# Tuning a nanobody against a Tad2-like phage protein

The surface this nanobody covered was mostly β-strand, with hydrophobic side chains lying beside exposed backbone, and loops and the end of a helix at its edges. It belongs to a Thoeris anti-defense 2-like domain-containing protein from Caudoviricetes, the tailed phages. Every structure and binding effect described here was predicted by computer, not measured.

Target sequence: MKSSYSFEAALEHMKEGGKVSREGWNGKGLTAFITDLHIADHHTQMFVLQSASGYNQWVPSASDLLARDWQLHKIE

Starting nanobody: QVQLQESGGGLVQAGGSLRLSCAASGSISDIFYAGWYRQAPGKEREFVAAIIGSSSTYYADSVKGRFTISRDNAKNTVYLQMNSLKPEDTAVYYCAVNGVGRGSRLYWGQGTQVTVSS

Modelled complex:
């Protein structure tokens, strides 16, 4: 059975160290997650979108925030 | 077990150019954040430039328009092109690199000396 989740659930999953994707990304190899980051003397966290071309900062769109087709990947 | 190898420093006259390199090896295979910092004698280490992800770049006001940070993911290397150098750019330049993922941390290079004479 394939589960579909809201962004709220996807966000909590990412905060726990998980990766997420949308069914609407249609198997394009896109995944989103949170990375720890140290800049200067500060520790912060940032959303990352992983694609075939690498890792980039991700800013969720309104469509992403309202989506209910989120998939939660197992935490490794 | 991350190693950063800085190179490209040296002595240059004012108005000249240098290109610094920072090659990452060891257990870090995917750079997410890379930055350059510098420390002149008697001063605190200061931010110079950073690149986040593939193309988001940031610069200190004192170097904007003169310095360019870039990266080559195939070589796992970060560059700082320094043009129109001034004596006040004299410092030890450090690269700092953060990989991607949970538990990622910032690693520092050993530094390379840049000296700009008038």
């Amino acid at each position: 059975m394939k589960s579909s989740y809201s962004f709220e659930a996807a966000l909590e999953h990412m905060k726990e160290g998980g990766k997420v994707s949308r069914e609407g990304w249609n198997g394009k190899g896109l995944t989103a997650f949170i990375t720890d980051l140290h800049i200067a003397d500060h520790h912060t966290q940032m959303f990352v979108l992983q694609s075939a071309s690498g890792y980039n900062q991700w800013v969720p769109s309104a469509s992403d925030l309202l989506a209910r087709d989120w998939q939660l990947h197992k935490i490794e | 077990q991350v190693q950063l190898q800085e190179s490209g420093g040296g002595l240059v006259q004012a108005g000249g150019s240098l290109r610094l390199s920072c090659a990452a090896s060891g257990s870090i295979s995917d750079i997410f954040y890379a930055g350059w910092y510098r420390q002149a004698p008697g001063k605190e280490r200061e931010f110079v430039a950073a690149i986040i992800g593939s193309s988001s770049t940031y610069y200190a006001d004192s170097v904007k328009g003169r310095f360019t940070i870039s990266r080559d993911n195939a070589k796992n290397t970060v560059y700082l092109q320094m043009n129109s150098l001034k004596p006040e750019d004299t410092a030890v330049y450090y690269c700092a690199v953060n990989g991607v993922g949970r538990g990622s941390r910032l690693y520092w290079g050993q530094g390379t000396q840049v000296t700009v004479s008038s």

Residues are numbered sequentially along each chain, not by an antibody scheme. At the start, the binder's CDR1 lay over target Leu37, Met46, Val48 and Tyr55, CDR2 reached Asn56, and CDR3 ran alongside Thr35 to His38. Each design was made from, and compared with, the best so far, called the parent sequence. All swaps are in the binder.

1. S54Q/S104H/R105S made no real difference to predicted binding. In CDR2, Gln54 traded serine's side-chain hydrogen bond to target Asn56 for one to the Tyr55 backbone, and rested against Ser53 and Asn56. In CDR3, His104 gained a backbone hydrogen bond to target His38, while position 105 stayed peripheral. The swaps may have been individually harmless or may have cancelled out.

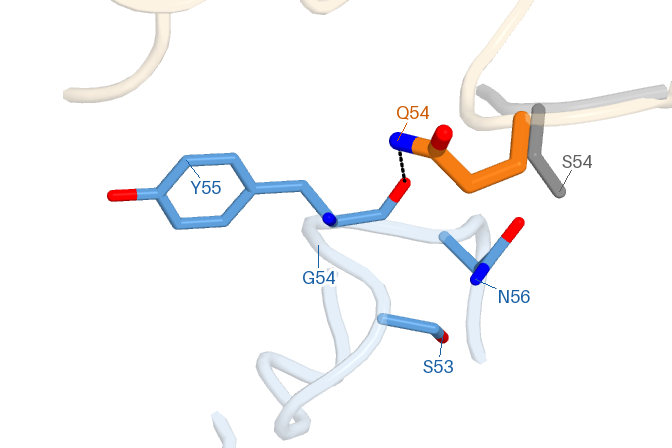
S54Q beside target Ser53, Gly54, Tyr55 and Asn56, with the old side chain gray, the new one orange and target residues blue. Here and below, any dashes link polar atoms that lie close in one sampled model; only those that persist from model to model count as bonds in the text.

2. Under N98T, the modelled affinity hardly moved. Asn98, in CDR3, had hydrogen-bonded to the backbone of target Asp36 and His38 and leaned on Leu37. Threonine only grazed Asp36 and His38, and binder Phe32 lost touch with target Asn56. Asparagine's particular bonds seemed dispensable, at least with another small polar residue in its place.

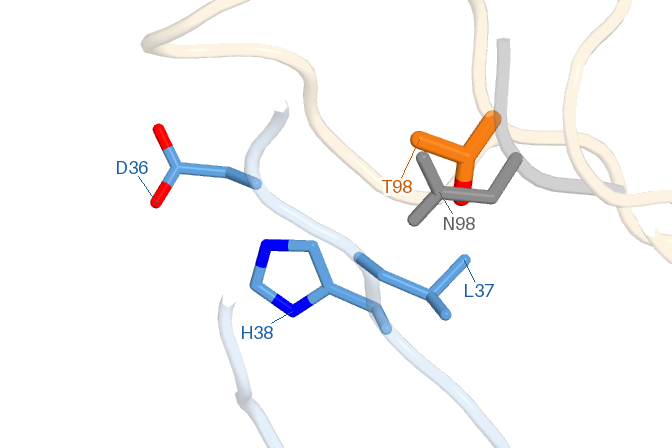
N98T with target Asp36, Leu37 and His38.

3. L106G was expected to strengthen the complex greatly, and it became the parent sequence. Leu106, in CDR3, had pressed against target His38. Glycine gave up most of that contact, while framework Trp108 gained one with target Ala40. Removing the side chain may have let this edge of the binder settle closer, or allowed a more comfortable loop shape.

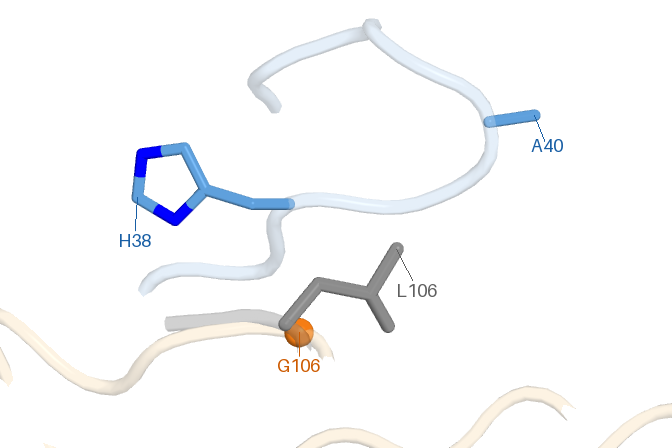
L106G with target His38 and Ala40.

4. The model said G106S weakened the interface. Serine added a hydrogen bond to the backbone of target His38, which glycine had only brushed. The new bond evidently did not compensate, perhaps because even a small side chain cost space or backbone freedom.

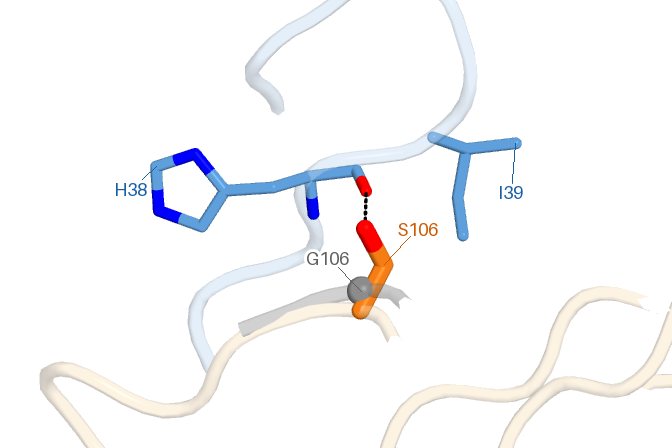
G106S with target His38 and Ile39.

5. For S54E, predicted binding went neither up nor down. Glutamate kept the backbone hydrogen bond to target Asn56 and lay against that residue, but lost serine's side-chain bond and a backbone pairing with Tyr55. This CDR2 position appeared to tolerate both extra length and a negative charge.

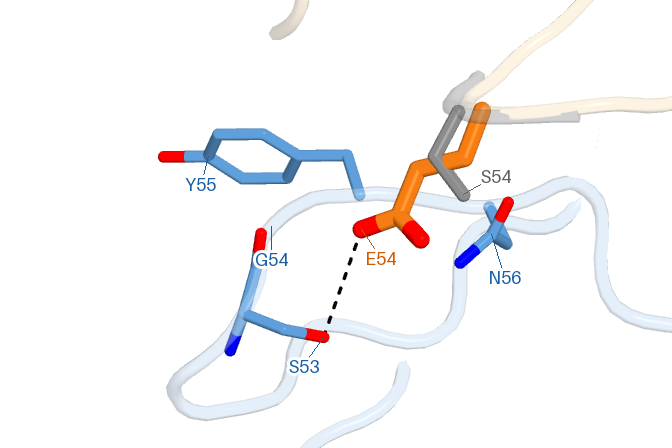
S54E with target Ser53, Gly54, Tyr55 and Asn56.

6. D30K made predicted binding weaker. Asp30, in CDR1, had sat against target Tyr55, whereas lysine found no lasting partner. A short carboxylate may suit the edge of that tyrosine better than a long, mobile, positively charged chain.

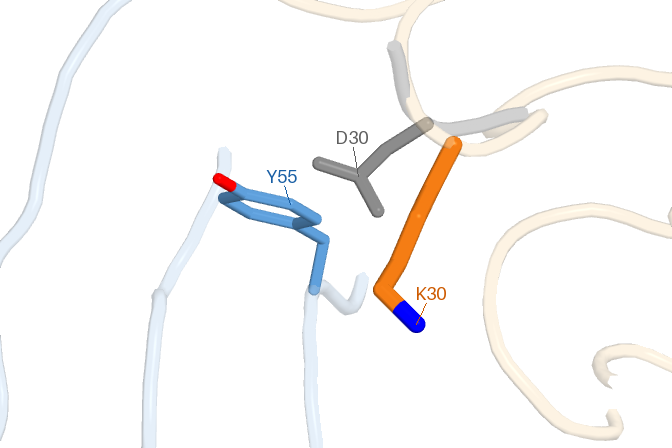
D30K with target Tyr55.

7. Under N98M, the computed affinity fell sharply. Asn98 had bonded to the backbone of target Asp36 and His38, and with methionine the binder could no longer be placed reliably. Since threonine had been tolerated, the likely trouble was a longer, nonpolar side chain facing polar backbone.

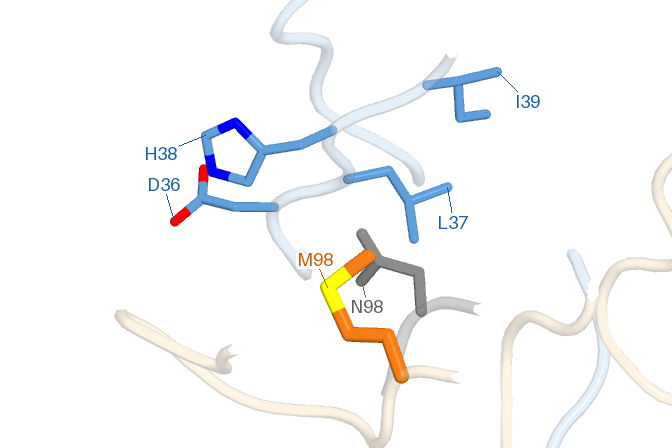
N98M with target Asp36, Leu37, His38 and Ile39.

8. F32Y/R102N/S104Y was expected to weaken the complex severely, and gave no dependable binding arrangement. In the parent sequence, Phe32 of CDR1 nestled among target Thr35, Leu37, Met46, Val48, Tyr55 and Asn56. Arg102 formed a salt bridge with target Asp36 and bonded to the Lys15 backbone, while Ser104 bonded to Asp36 and His38. A buried hydroxyl, a lost charge or added bulk could each have been responsible.

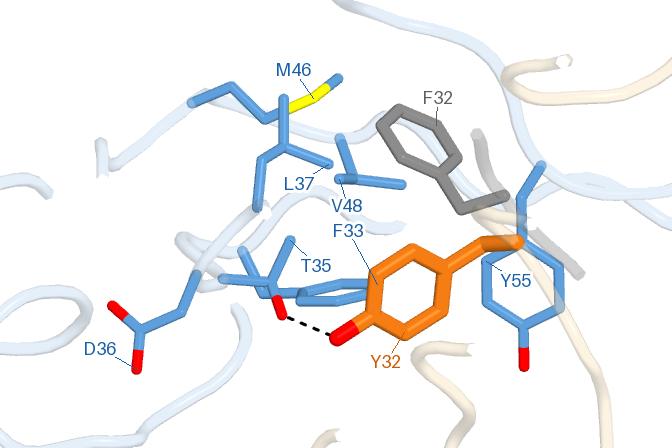
F32Y with target Phe33, Thr35, Asp36, Leu37, Met46, Val48 and Tyr55.

9. The model said F32A badly weakened the interface, leaving the binder's position uncertain. This lone swap cut the phenyl ring back to a methyl group, which could hardly span target Leu37, Met46, Val48 and Tyr55. The result pointed to Phe32 as a hydrophobic anchor.

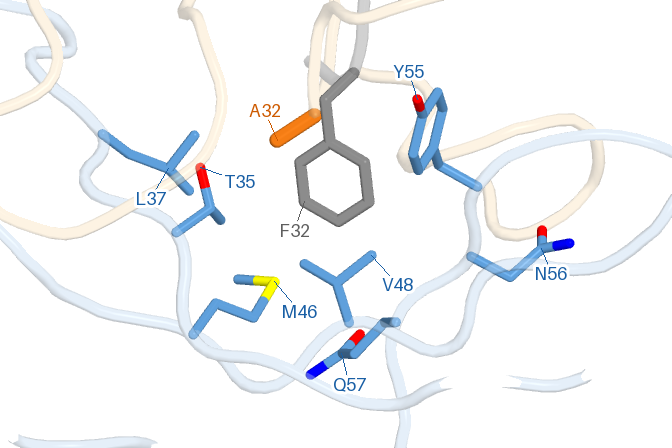
F32A, laid onto the earlier design's pose, with target Thr35, Leu37, Met46, Val48, Tyr55, Asn56 and Gln57.

10. For F32N/Y33V/G99W, predicted binding went steeply downward, and no convincing complex emerged. The swaps made the anchor small and polar, removed the CDR1 ring that touched target Ile39, and put tryptophan where a CDR3 glycine had skimmed Thr35 to Leu37. Losing Phe32 might have been enough, but the effects could not be separated.

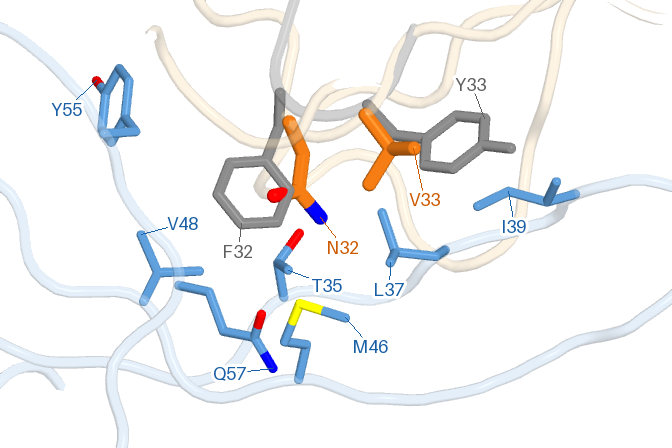
F32N and Y33V, laid onto the earlier design's pose, with target Thr35, Leu37, Ile39, Met46, Val48, Tyr55 and Gln57.

11. N98L/G99S/R102H made predicted binding much weaker, with no trustworthy placement. Leucine could not reproduce Asn98's side-chain bonds to the target backbone, serine added bulk beside the same strand, and histidine was a poor stand-in for Arg102's salt bridge to target Asp36. No single swap could be blamed.

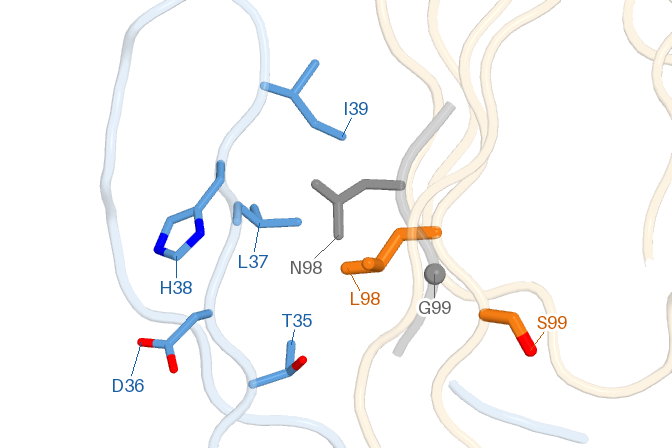
N98L and G99S with target Thr35, Asp36, Leu37, His38 and Ile39.

12. Under N98I, the modelled affinity dropped steeply and the binding geometry became unclear. Isoleucine branches like the tolerated threonine, but is larger and has no hydroxyl. That suggested the spot facing the target's Asp36 and His38 backbone needed something small, polar or both.

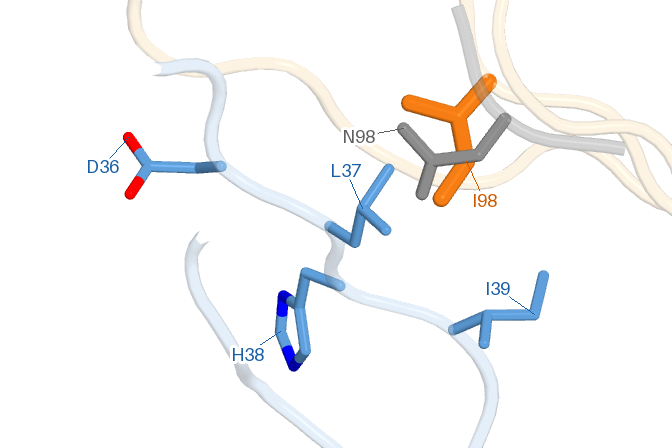
N98I with target Asp36, Leu37, His38 and Ile39.

13. G106I was expected to weaken the complex greatly. Isoleucine restored the kind of contact with target His38 that leucine had made. Glycine had now outperformed leucine, serine and isoleucine, so having no side chain here seemed more valuable than touching the histidine.

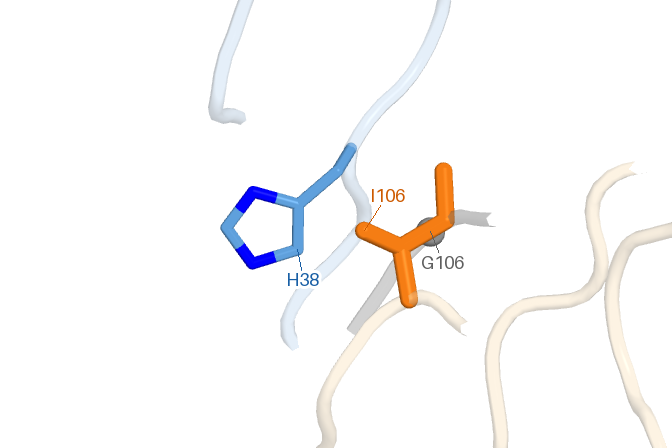
G106I with target His38.

14. The model said S54M/N98T/R102W strengthened the interface, and this became the parent sequence. Met54 lost serine's side-chain bond but kept the backbone bonds and lay along target Gly54, Tyr55 and Asn56. Thr98 touched target Leu37 and bonded to the His38 backbone, though no longer to Asp36. Trp102 exchanged arginine's salt bridge and hydrogen bond for broad contact with target Lys15, Glu16, Gly17 and Ile34. Elsewhere, binder Tyr33 regained target Leu37, and binder Val100 lost Val48. Covering more surface at 54 and 102 plausibly helped, but neither swap was tried alone.

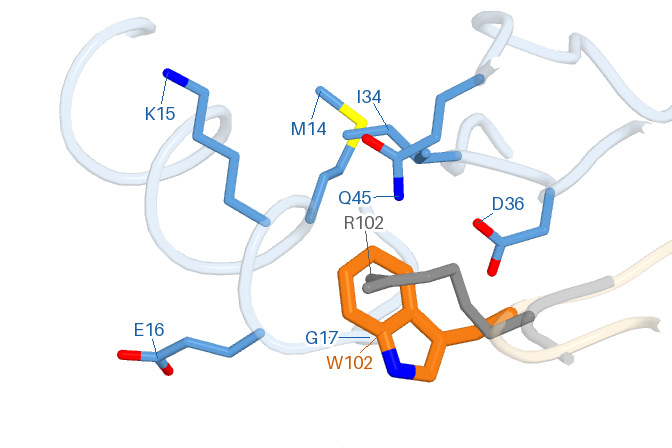
R102W with target Met14, Lys15, Glu16, Gly17, Ile34, Asp36 and Gln45.

15. For F32D/S55H/S104L, predicted binding turned sharply downward, and the binder found no reliable position. Binder Ser55 had only grazed target Asn56, and Ser104 had bonded to His38 through its backbone. Aspartate replaced the ring that covered target Met46, Val48 and Tyr55, making a charge on that greasy patch the leading, though unproven, suspect.

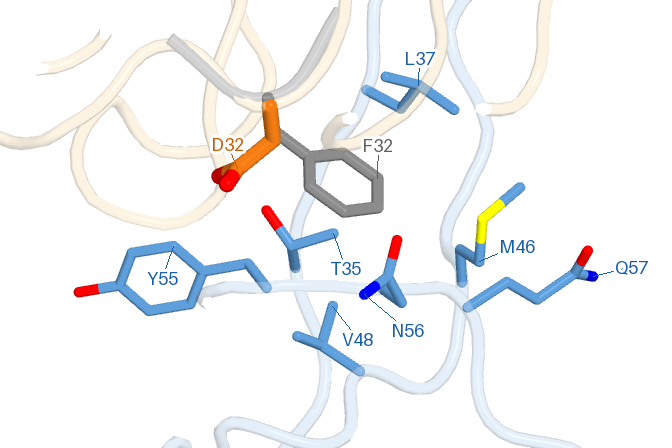
F32D, laid onto the earlier design's pose, with target Thr35, Leu37, Met46, Val48, Tyr55, Asn56 and Gln57.

16. Y33F/S55Q/R105W made predicted binding far weaker, without a credible complex. Phenylalanine retained the ring with which Tyr33 had met target Leu37 and Ile39, and binder positions 55 and 105 had made only glancing contacts. The old contacts did not explain so large a loss.

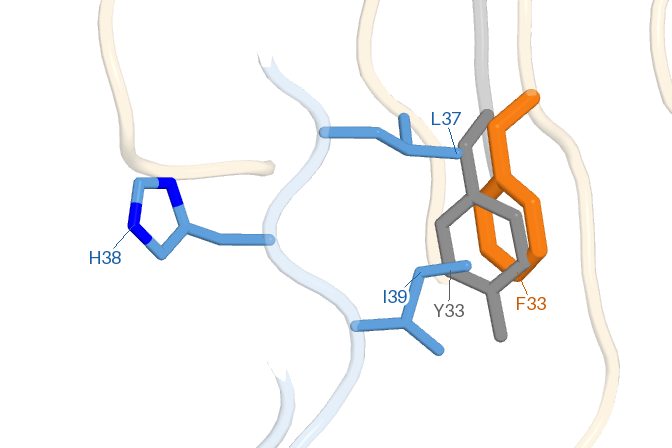
Y33F with target Leu37, His38 and Ile39.

17. Under Y33R/T98I/W102Y, the computed affinity plunged and the placement became unreliable. Arginine brought charge toward target Leu37 and Ile39, isoleucine removed the hydroxyl near the His38 backbone, and tyrosine offered less surface to Lys15 through Gly17. Isoleucine at 98 had already fared badly alone, so the design said little about the other swaps.

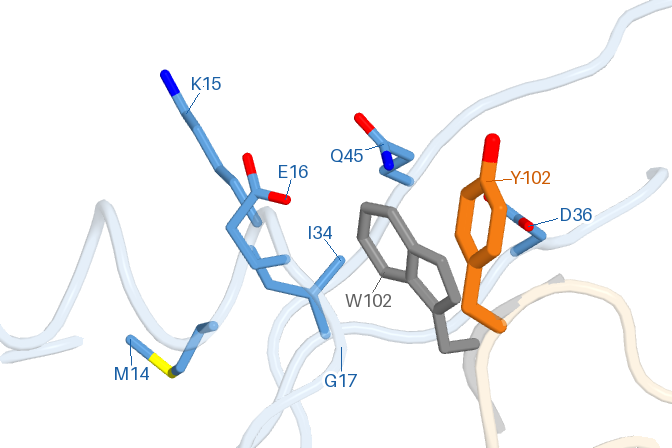
W102Y with target Met14, Lys15, Glu16, Gly17, Ile34, Asp36 and Gln45.

18. Y33F/G103R/S104R was expected to weaken the complex drastically, and yielded no clear binding mode. Gly103 and Ser104 had held target Asp36 and His38 through backbone hydrogen bonds, which adjacent arginines might have disrupted. Y33F had now appeared in two poor designs, but never by itself.

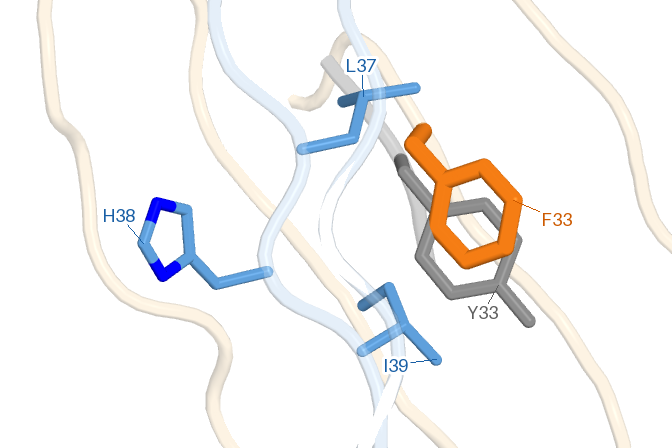
Y33F with target Leu37, His38 and Ile39.

19. The model said Y33T severely weakened the interface, leaving no well-defined complex. Threonine was probably too short to cover target Leu37 and Ile39 as tyrosine had. This isolated swap supported a real role for Tyr33, without distinguishing its ring from its hydroxyl.

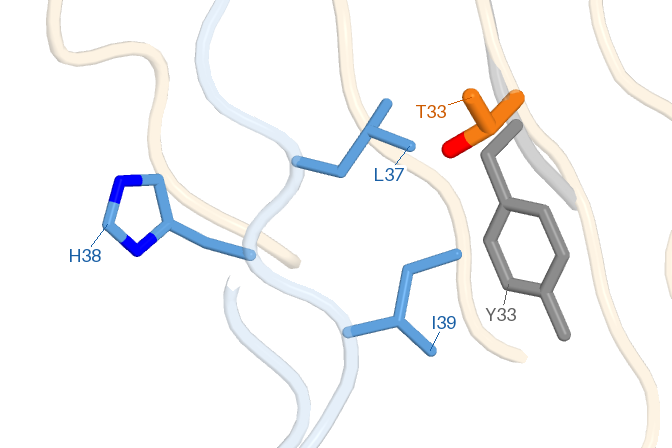
Y33T with target Leu37, His38 and Ile39.

The best sequence overall was design 14, carrying S54M/N98T/R102W/L106G. It was predicted to bind far better than the start, although its modelled interface was only moderately confident.

Final nanobody: QVQLQESGGGLVQAGGSLRLSCAASGSISDIFYAGWYRQAPGKEREFVAAIIGMSSTYYADSVKGRFTISRDNAKNTVYLQMNSLKPEDTAVYYCAVTGVGWGSRGYWGQGTQVTVSS

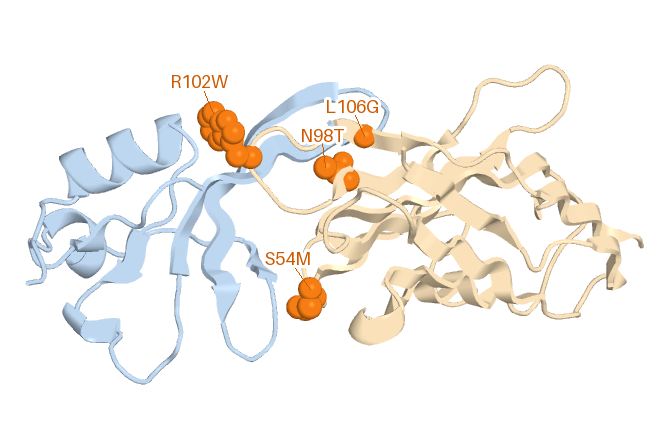
The whole final complex, with the target pale blue, the binder pale orange and the side chains that differ from the start as orange spheres.

The predictions favored two aromatic anchors in CDR1: Phe32 on the target's Met46, Val48 and Tyr55 patch, and Tyr33 over Leu37 and Ile39. Beside them, aspartate at 30 did better than lysine. Along target Thr35 to His38, they favored backbone hydrogen bonds from binder Gly101, Gly103 and Ser104, a small polar asparagine or threonine at 98, and glycine at 106, with Trp108 reaching target Ala40 and Asp41. Position 54 was permissive, and methionine there, together with Trp102 against the helix end, belonged to the best combination. The clearest things to avoid were shrinking either anchor, putting a larger nonpolar residue at 98, and adding a side chain at 106.